# Side-chain changes in a minibinder against a bacterial STAS domain-containing protein

The target was a bacterial STAS domain-containing protein: MEREIRTSTVSANIKRNRLDITLRGAISKKEAERLYTDIRFCTSDLEPGFAVITDLTEANLGHLAAIGTFRKITKYLAEKQVGPVVRVVGQASIIFRQIAKLSSETSYKPKYTKTREEAEQLLAELAEKVAVA

The starting design was an 88-residue minibinder: MTEEEINKALEEIMAGAMEDVLEELRKEFPDYSEEEIEKLANEVAFAMVENLMNPDDDPEEFERRLNAIDLEKLVKEIKKAFEEEAGQ

Folding the sequences together gives this model.
Amino acid sequence: MEREIRTSTVSANIKRNRLDITLRGAISKKEAERLYTDIRFCTSDLEPGFAVITDLTEANLGHLAAIGTFRKITKYLAEKQVGPVVRVVGQASIIFRQIAKLSSETSYKPKYTKTREEAEQLLAELAEKVAVA
Amino acid sequence: MTEEEINKALEEIMAGAMEDVLEELRKEFPDYSEEEIEKLANEVAFAMVENLMNPDDDPEEFERRLNAIDLEKLVKEIKKAFEEEAGQ
Repeated sequence: MEREIRTSTVSANIKRNRLDITLRGAISKKEAERLYTDIRFCTSDLEPGFAVITDLTEANLGHLAAIGTFRKITKYLAEKQVGPVVRVVGQASIIFRQIAKLSSETSYKPKYTKTREEAEQLLAELAEKVAVA
Repeated sequence: MTEEEINKALEEIMAGAMEDVLEELRKEFPDYSEEEIEKLANEVAFAMVENLMNPDDDPEEFERRLNAIDLEKLVKEIKKAFEEEAGQ
């Protein structure tokens, strides 16, 4: 469990106007702050409406000490006019979808998929809809 | 409240909610190991934060949303969804 540093990545896919995040292992408060810095850097290369894919399949999700930093990230992305957000959660998708029903139904809420491939296809379909409009 | 005070309050609220989630999961998944229960609880807690915490809320608003959850019903629905997935 010691390998939380340097296991998580953030990158900008400028061609797809997309932020790609992969979380691995336990995410300490320090690692979450590093992620926040990387997110700000990568988002500067993107345009309003940018999509986000967050791959959580290799993350240990018990990191309550980072809740404040994740709150900051959420506020930042909203200020930058983030578009569709997808979390790749593997088999946990069952849990995430059940809990998502507890909030109001809004299109800006994260969507949950089992695989990265499903997430990319979902975003490609949404991009086609925007291009036709 | 300062941002630091808000964040600390949110952490404490979620720590308390985590105990309730663990208790309910142990009840509905009695054959699961503690490790399996903890993994489920972490997933539930993460999903709760992501779907129920608005970043501009004061902590009392978040706590009220968590307290409004019927945990027993939620966990039973999760178990049912697992069973439906396995039955396909």

All structures here were computed, and every effect on binding is a prediction drawn from them, not a measurement.

## 1. Variant E11Y, N42S, A47Q, E85A

Binder E11 (helix 1) touched target I67, and E85 (helix 4) met target I94 and K114. On binder helix 2, N42 lay against target L61 and G62, and A47 against target F96 and I99. Following the four mutations, binding was predicted to be far weaker than for the starting design, which remained the working design. No reliable pose emerged. Crowding a polar glutamine into a hydrophobic contact was one possible cause.

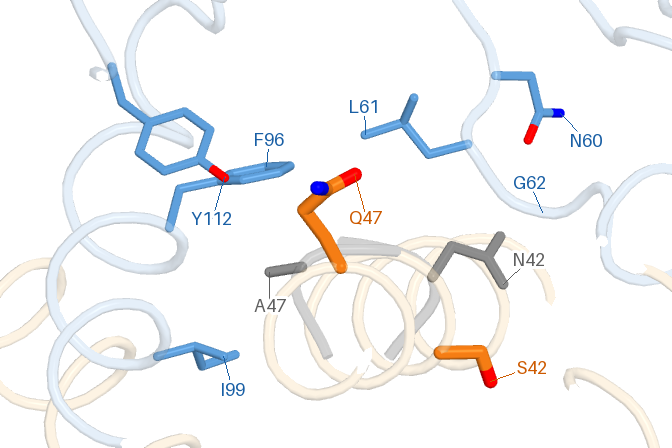
A47Q and N42S, laid onto the earlier pose near target L61, G62, F96 and I99, with old side chains gray, new ones orange and target residues blue. Only one of the repeated predictions is pictured each time, with dashes for its possible hydrogen bonds; the text counts only contacts that most of the models share.

## 2. Variant V44L, L52Y

On binder helix 2, V44 contacted target I99, and L52 contacted target L102 and S103. In the model, V44L with L52Y appeared unfavorable to binding, and the pair was dropped. L44 additionally reached target I95, while Y52 gained I99 but lost L102. The tyrosine hydroxyl may have suited this largely nonpolar patch poorly, although the larger L44 could also have been responsible.

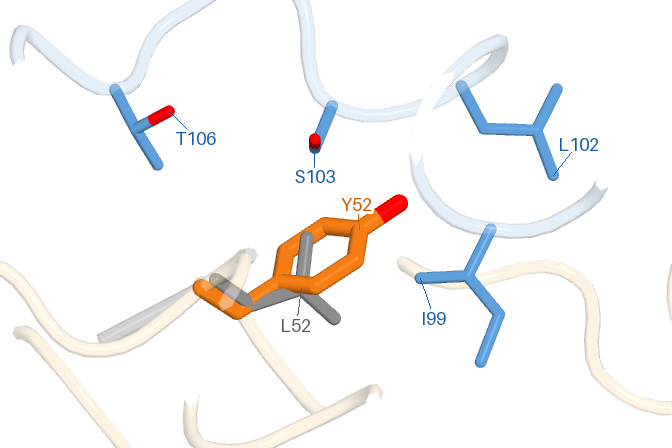
L52Y beside target I99, L102 and S103.

## 3. Variant N42S, A47K

N42S and A47K altered the binder's contacts with the target's L61–G62 loop and with F96 and I99, respectively. The modeling suggested that they greatly loosened binding, and neither was kept. The binder again found no convincing placement. Burying a charged lysine against hydrophobic side chains would be costly, but N42S was a shared suspect with variant 1.

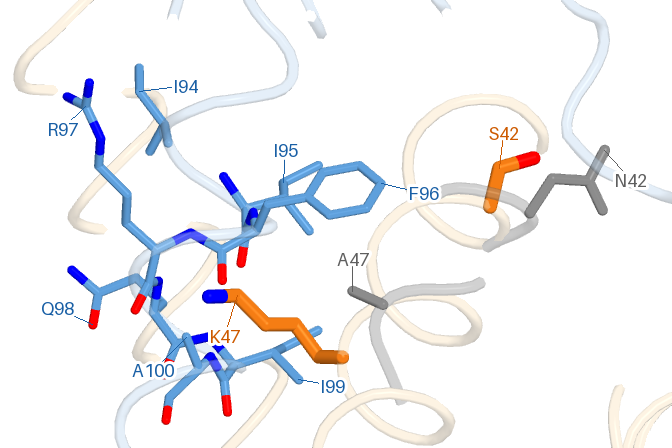
N42S and A47K, laid onto the earlier pose, with target residues I94 to A100.

## 4. Variant E11Q, N51L, L52A, E85M

Besides the contacts of E11, L52 and E85, these mutations affected binder N51 (helix 2), which touched target A100 and hydrogen-bonded to Y112. The target was predicted to be bound about as well as by the working design, which stayed unchanged. A52 made no lasting contact, but L51 met target I99 and S103. Q11 hydrogen-bonded to the target backbone at A65, and M85 retained I94. Gains and losses may have canceled.

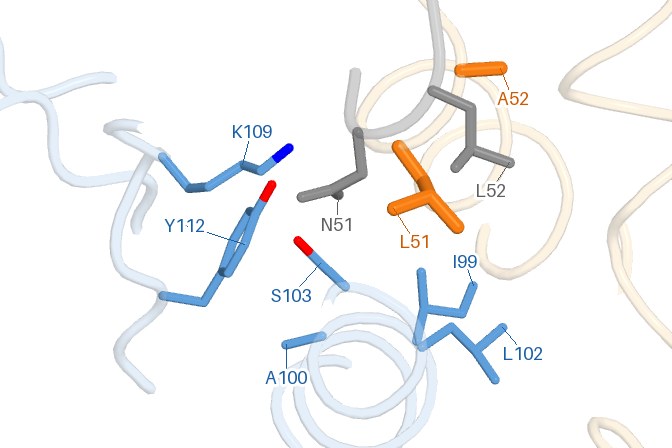
N51L and L52A near target I99, A100, S103 and Y112.

## 5. Variant N42V, I78Q

N42V placed a branched side chain where the binder met the target's L61–G62 loop, and I78Q replaced a helix 4 residue resting on target I95 and Q98. The pair seemed strongly unfavorable to predicted binding and was discarded. No dependable pose was obtained. Either crowding at the loop or the loss of isoleucine's hydrophobic surface could have contributed.

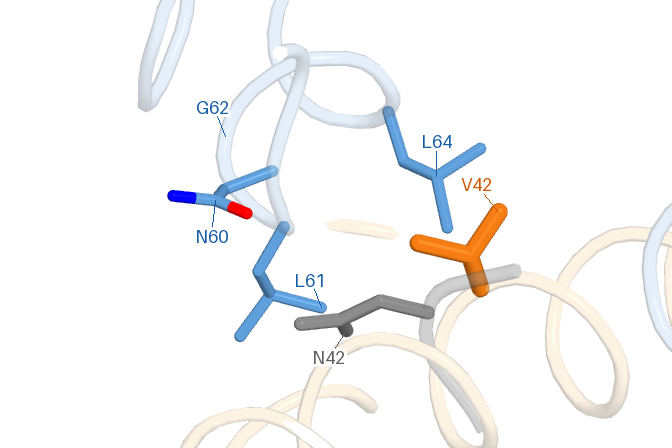
N42V with target N60, L61, G62 and L64.

## 6. Variant L40I, L52F

Binder L40 (helix 2) only grazed target I95, while L52 lay against target L102 and S103. The modeled complex suggested that L40I with L52F tightened binding, and this became the working design. I40 settled against target I95, and F52 spanned I99, L102 and S103. Unlike tyrosine, phenylalanine added I99 without giving up L102, plausibly a better hydrophobic fit, though neither mutation was tested alone.

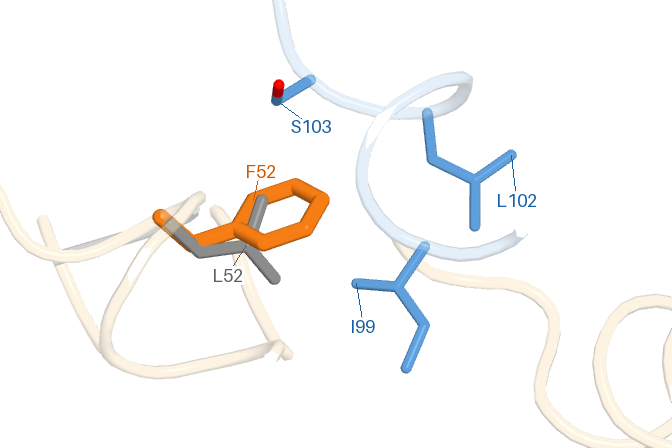
L52F against target I99, L102 and S103.

## 7. Variant E50D, A81E

Binder E50 (helix 2) formed a salt bridge with target R87 and a hydrogen bond with Y112, whereas A81 (helix 4) scarcely reached target I94 and Q98. Following E50D and A81E, the target was expected to be bound better, and both were carried forward. D50 preserved both polar interactions with a shorter, less flexible side chain. E81 lay against target I94 and hydrogen-bonded to Q98, probably making use of surface beyond alanine's reach.

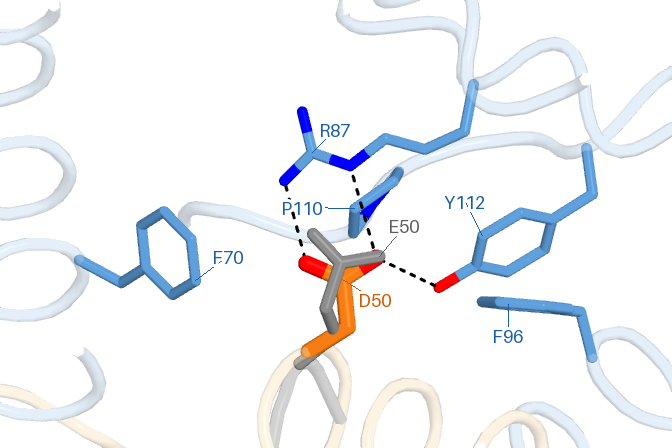
E50D near target R87, P110 and Y112.

## 8. Variant L10A, F46L, E77L, E81F

Binder L10 (helix 1) contacted target I67, and F46 (helix 2) contacted target L56, L61 and F96. On helix 4, E77 brushed target Q98, to which E81 hydrogen-bonded. Together, the mutations appeared highly unfavorable to modeled binding and were rejected. A10 hardly reached target I67, L46 lost L56, F81 lost Q98, and L77 added nothing. Smaller side chains at binder positions 10 and 46 likely left hydrophobic surface underfilled.

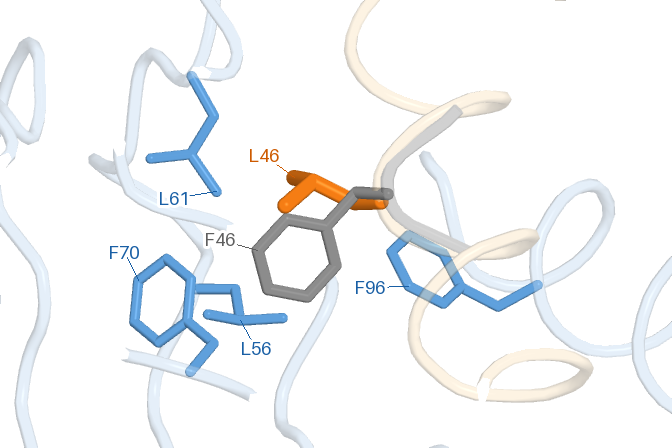
F46L among target L56, L61, F70 and F96.

## 9. Variant V49I, D58T

Binder V49 (helix 2) rested on target I67, and the loop residue D58 had no persistent target contact. The model suggested that V49I with D58T left binding essentially unchanged, so neither was adopted. I49 kept the same partner and T58 found none, consistent with a conservative exchange paired with one outside the interface.

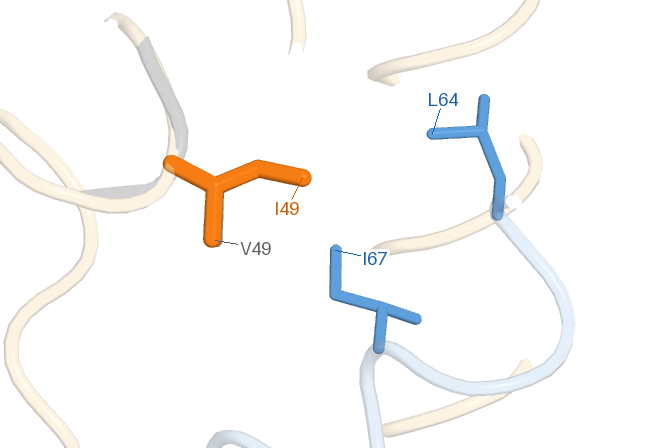
V49I beside target L64 and I67.

## 10. Variant D50E, F52Q

Binder D50 engaged target R87 and Y112, and F52 covered target I99, L102 and S103. Following D50E and F52Q, predicted binding was much weaker, and the working design was retained. E50 kept the salt bridge but no longer bonded to target Y112, while Q52 only hydrogen-bonded to S103. That polar contact probably could not replace the ring's hydrophobic packing.

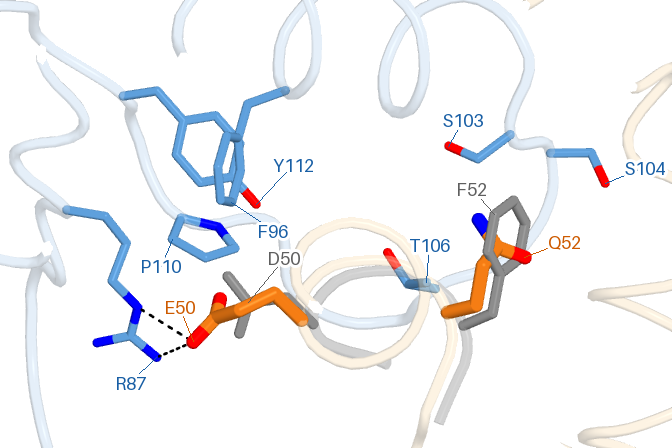
D50E and F52Q near target R87, F96, S103 and Y112.

## 11. Variant M18R, N42S

Binder M18 (helix 1) had no regular partner on the target, and N42 still adjoined target L61 and G62. M18R with N42S seemed inconsequential for predicted binding and was not kept. R18 skimmed target L64, and S42 touched L61. Serine was thus tolerated here, which pointed to the A47 mutations as the likelier problem in variants 1 and 3.

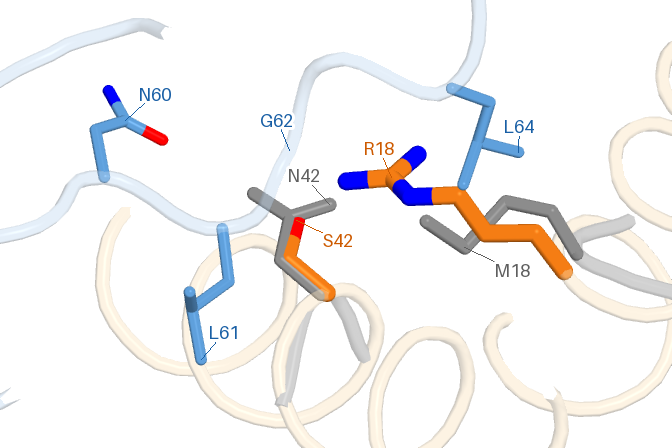
N42S and M18R with target N60, L61, G62 and L64.

## 12. Variant L74F, I78K

On binder helix 4, L74 contacted target Q98, I99 and L102, and I78 contacted target I95 and Q98. The modeled complex suggested that L74F with I78K sharply loosened binding, and both were discarded. The binder shifted, moving F74 onto target I94 and I95 and leaving K78 at the fringe of I94. A bulkier ring and a new charge presumably disrupted the fit between the helices.

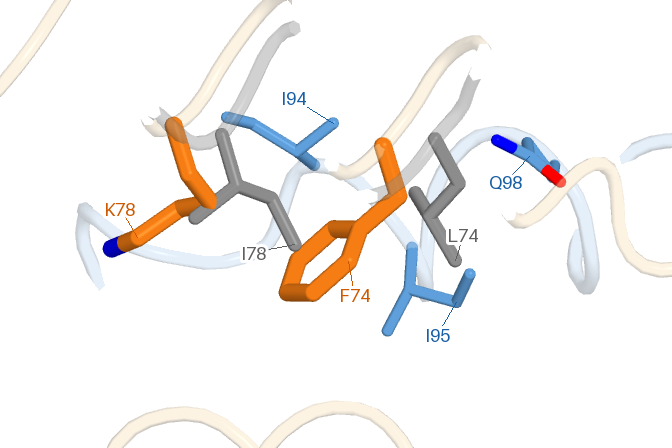
L74F and I78K, with the old binder laid onto the new pose, near target I94, I95 and Q98.

## 13. Variant F52L, F82A

Binder F52 covered target I99, L102 and S103, while F82 (helix 4) lay on target I94 and I95. Following F52L and F82A, the target was predicted to be bound less well, so both phenylalanines stayed. L52 made only glancing contact with target S103 and T106, as did A82 with I94. Reduced hydrophobic coverage at either site could explain the decline.

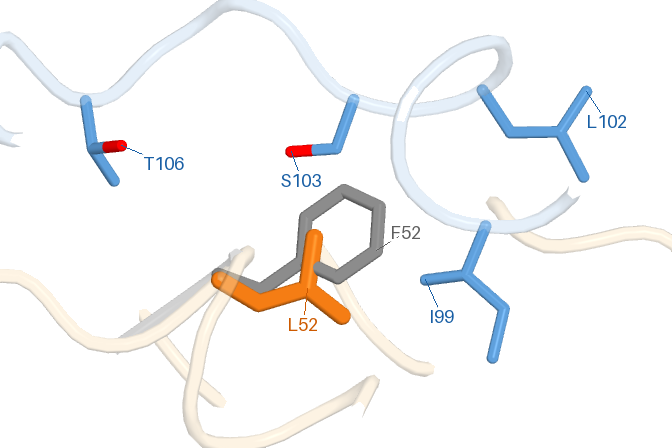
F52L near target I99, L102, S103 and T106.

## 14. Variant L10Q, N51I, I78N, E81V

Binder L10 and I78 made hydrophobic contacts with target I67 and I95, while N51 and E81 hydrogen-bonded to target Y112 and Q98. The combined mutations appeared very unfavorable to computed binding and were abandoned. No trustworthy pose remained to interpret. Each had reversed the polarity of a contact, and I78 had once more become polar, as in variants 5 and 12.

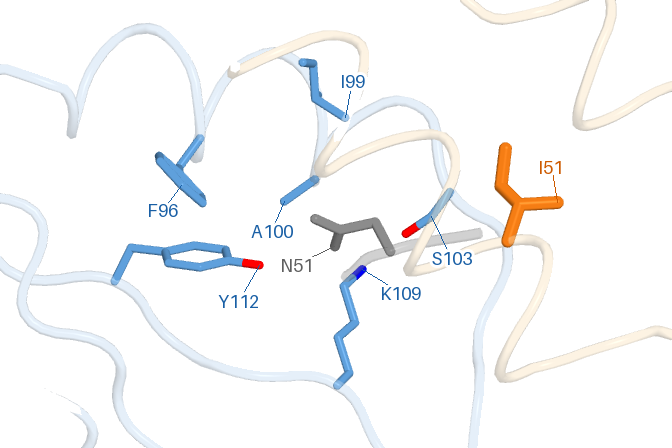
N51I, laid onto the earlier pose, near target A100, S103 and Y112.

## 15. Variant E3Y, N7S, A47M, E85Q

On binder helix 1, E3 paired with target R71 and N7 touched G68. Binder A47 faced target F96 and I99, and E85 paired with K114. The model suggested that these mutations loosened binding, and none was retained. Both salt bridges disappeared, Y3 met target K72, and S7 made only faint contact. M47 kept its partners and added target Y112, so a nonpolar side chain seemed easier to accommodate there than glutamine or lysine.

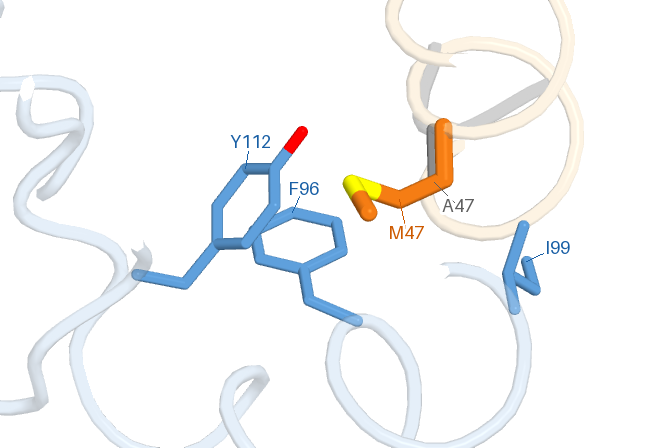
A47M against target F96, I99 and Y112.

## 16. Variant N42S, E43D, M48L, E77N

On binder helix 2, N42 adjoined target L61 and G62, E43 touched A92 and I95, and M48 just reached I99. Binder E77 brushed target Q98. Following the four mutations, stronger binding was predicted, and the variant became the working design.

S42 hydrogen-bonded to target N60 and the backbone of L61 and G62. D43 added target F96, L48 sat against I99, and N77 remained marginal. Binder L22 and E38 also engaged target H63, and E11 paired with K29. Because N42S had not helped in variant 11, its neighbors may have enabled a closer fit to the loop.

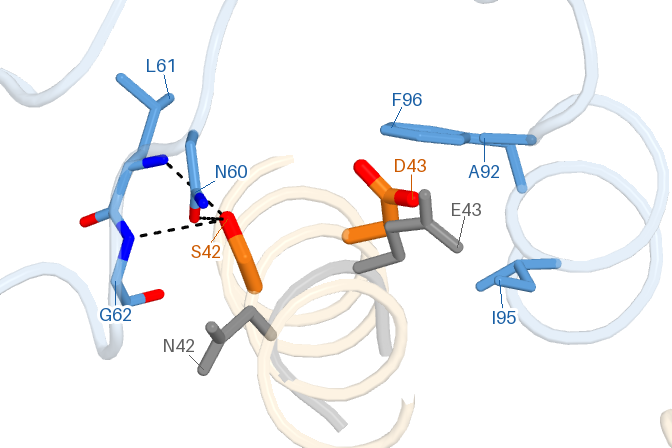
E43D and N42S with target N60, L61, G62, A92, I95 and F96.

## 17. Variant S42W, M53F

Binder S42 hydrogen-bonded to the target's N60–G62 loop, and the binder loop residue M53 contacted target I67 and R71. S42W with M53F seemed unfavorable to predicted binding and was set aside. W42 lay against target L61, G62 and L64 without those hydrogen bonds, and F53 lost I67. Binder M18 and L22 also left target H63, suggesting that tryptophan held the loop away.

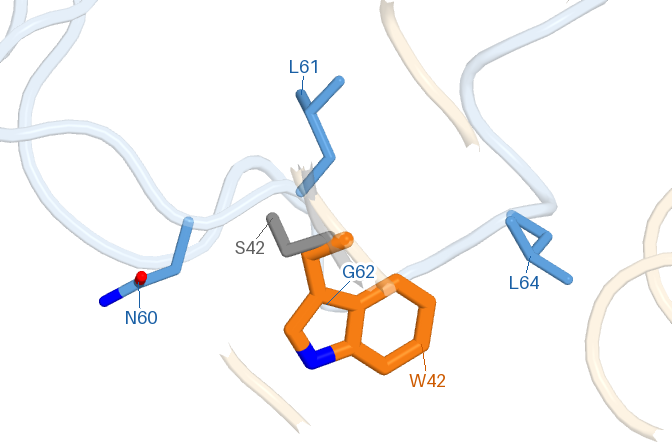
S42W beside target N60, L61, G62 and L64.

## 18. Variant N51Q, I78H

Binder N51 touched target A100 and hydrogen-bonded to S103 and Y112, while I78 rested on target I95 and Q98. The modeled complex suggested that N51Q with I78H greatly loosened binding, and neither was kept. The pose moved, and although Q51 retained its bond to target Y112, H78 lost Q98. The recurring pattern implicated the loss of isoleucine, though it was never replaced alone.

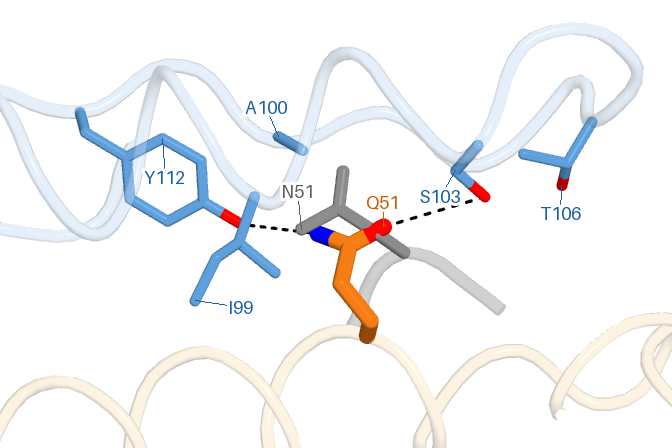
N51Q near target I99, A100, S103 and Y112.

## What the predictions favor

The best design was variant 16, which carried L40I, N42S, E43D, M48L, E50D, L52F, E77N and A81E. It had a confidently modeled interface and was predicted to bind far better than the starting design.

Its sequence was: MTEEEINKALEEIMAGAMEDVLEELRKEFPDYSEEEIEKIASDVAFALVDNFMNPDDDPEEFERRLNAIDLEKLVKNIKKEFEEEAGQ

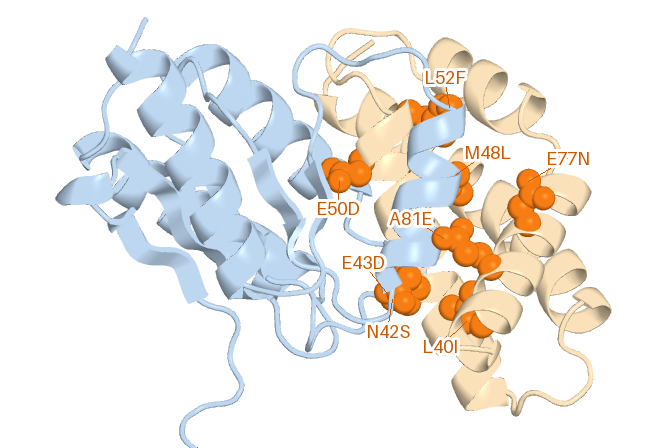
The whole final complex, with the target pale blue, the binder pale orange and side chains that differ from the start as orange spheres.

The predictions favored hydrophobic coverage of the target helix running from I94 to L102. Binder helix 2 supplied a small A47, aliphatic V44 and L48, and an aromatic F52, while helix 4 supplied L74, I78 and F82. Binder F46 filled the patch formed by target L56, L61 and F96, and L10, V49 and M53 covered target I67.

Short polar side chains were favored around this core: binder S42 at the target's N60–G62 loop, D50 at target R87 and Y112, and N51 at target S103 and Y112. Glutamates at binder positions 3 and 81 complemented target R71 and R97, respectively, with E81 also bonding to target Q98.

Since mutations always came in groups, individual preferences remained inferences. The predictions argued most consistently against polar or charged residues at binder positions 47 and 78, and more tentatively against bulk at 42 and 74, smaller side chains at 10, 46 and 82, and giving up phenylalanine at 52.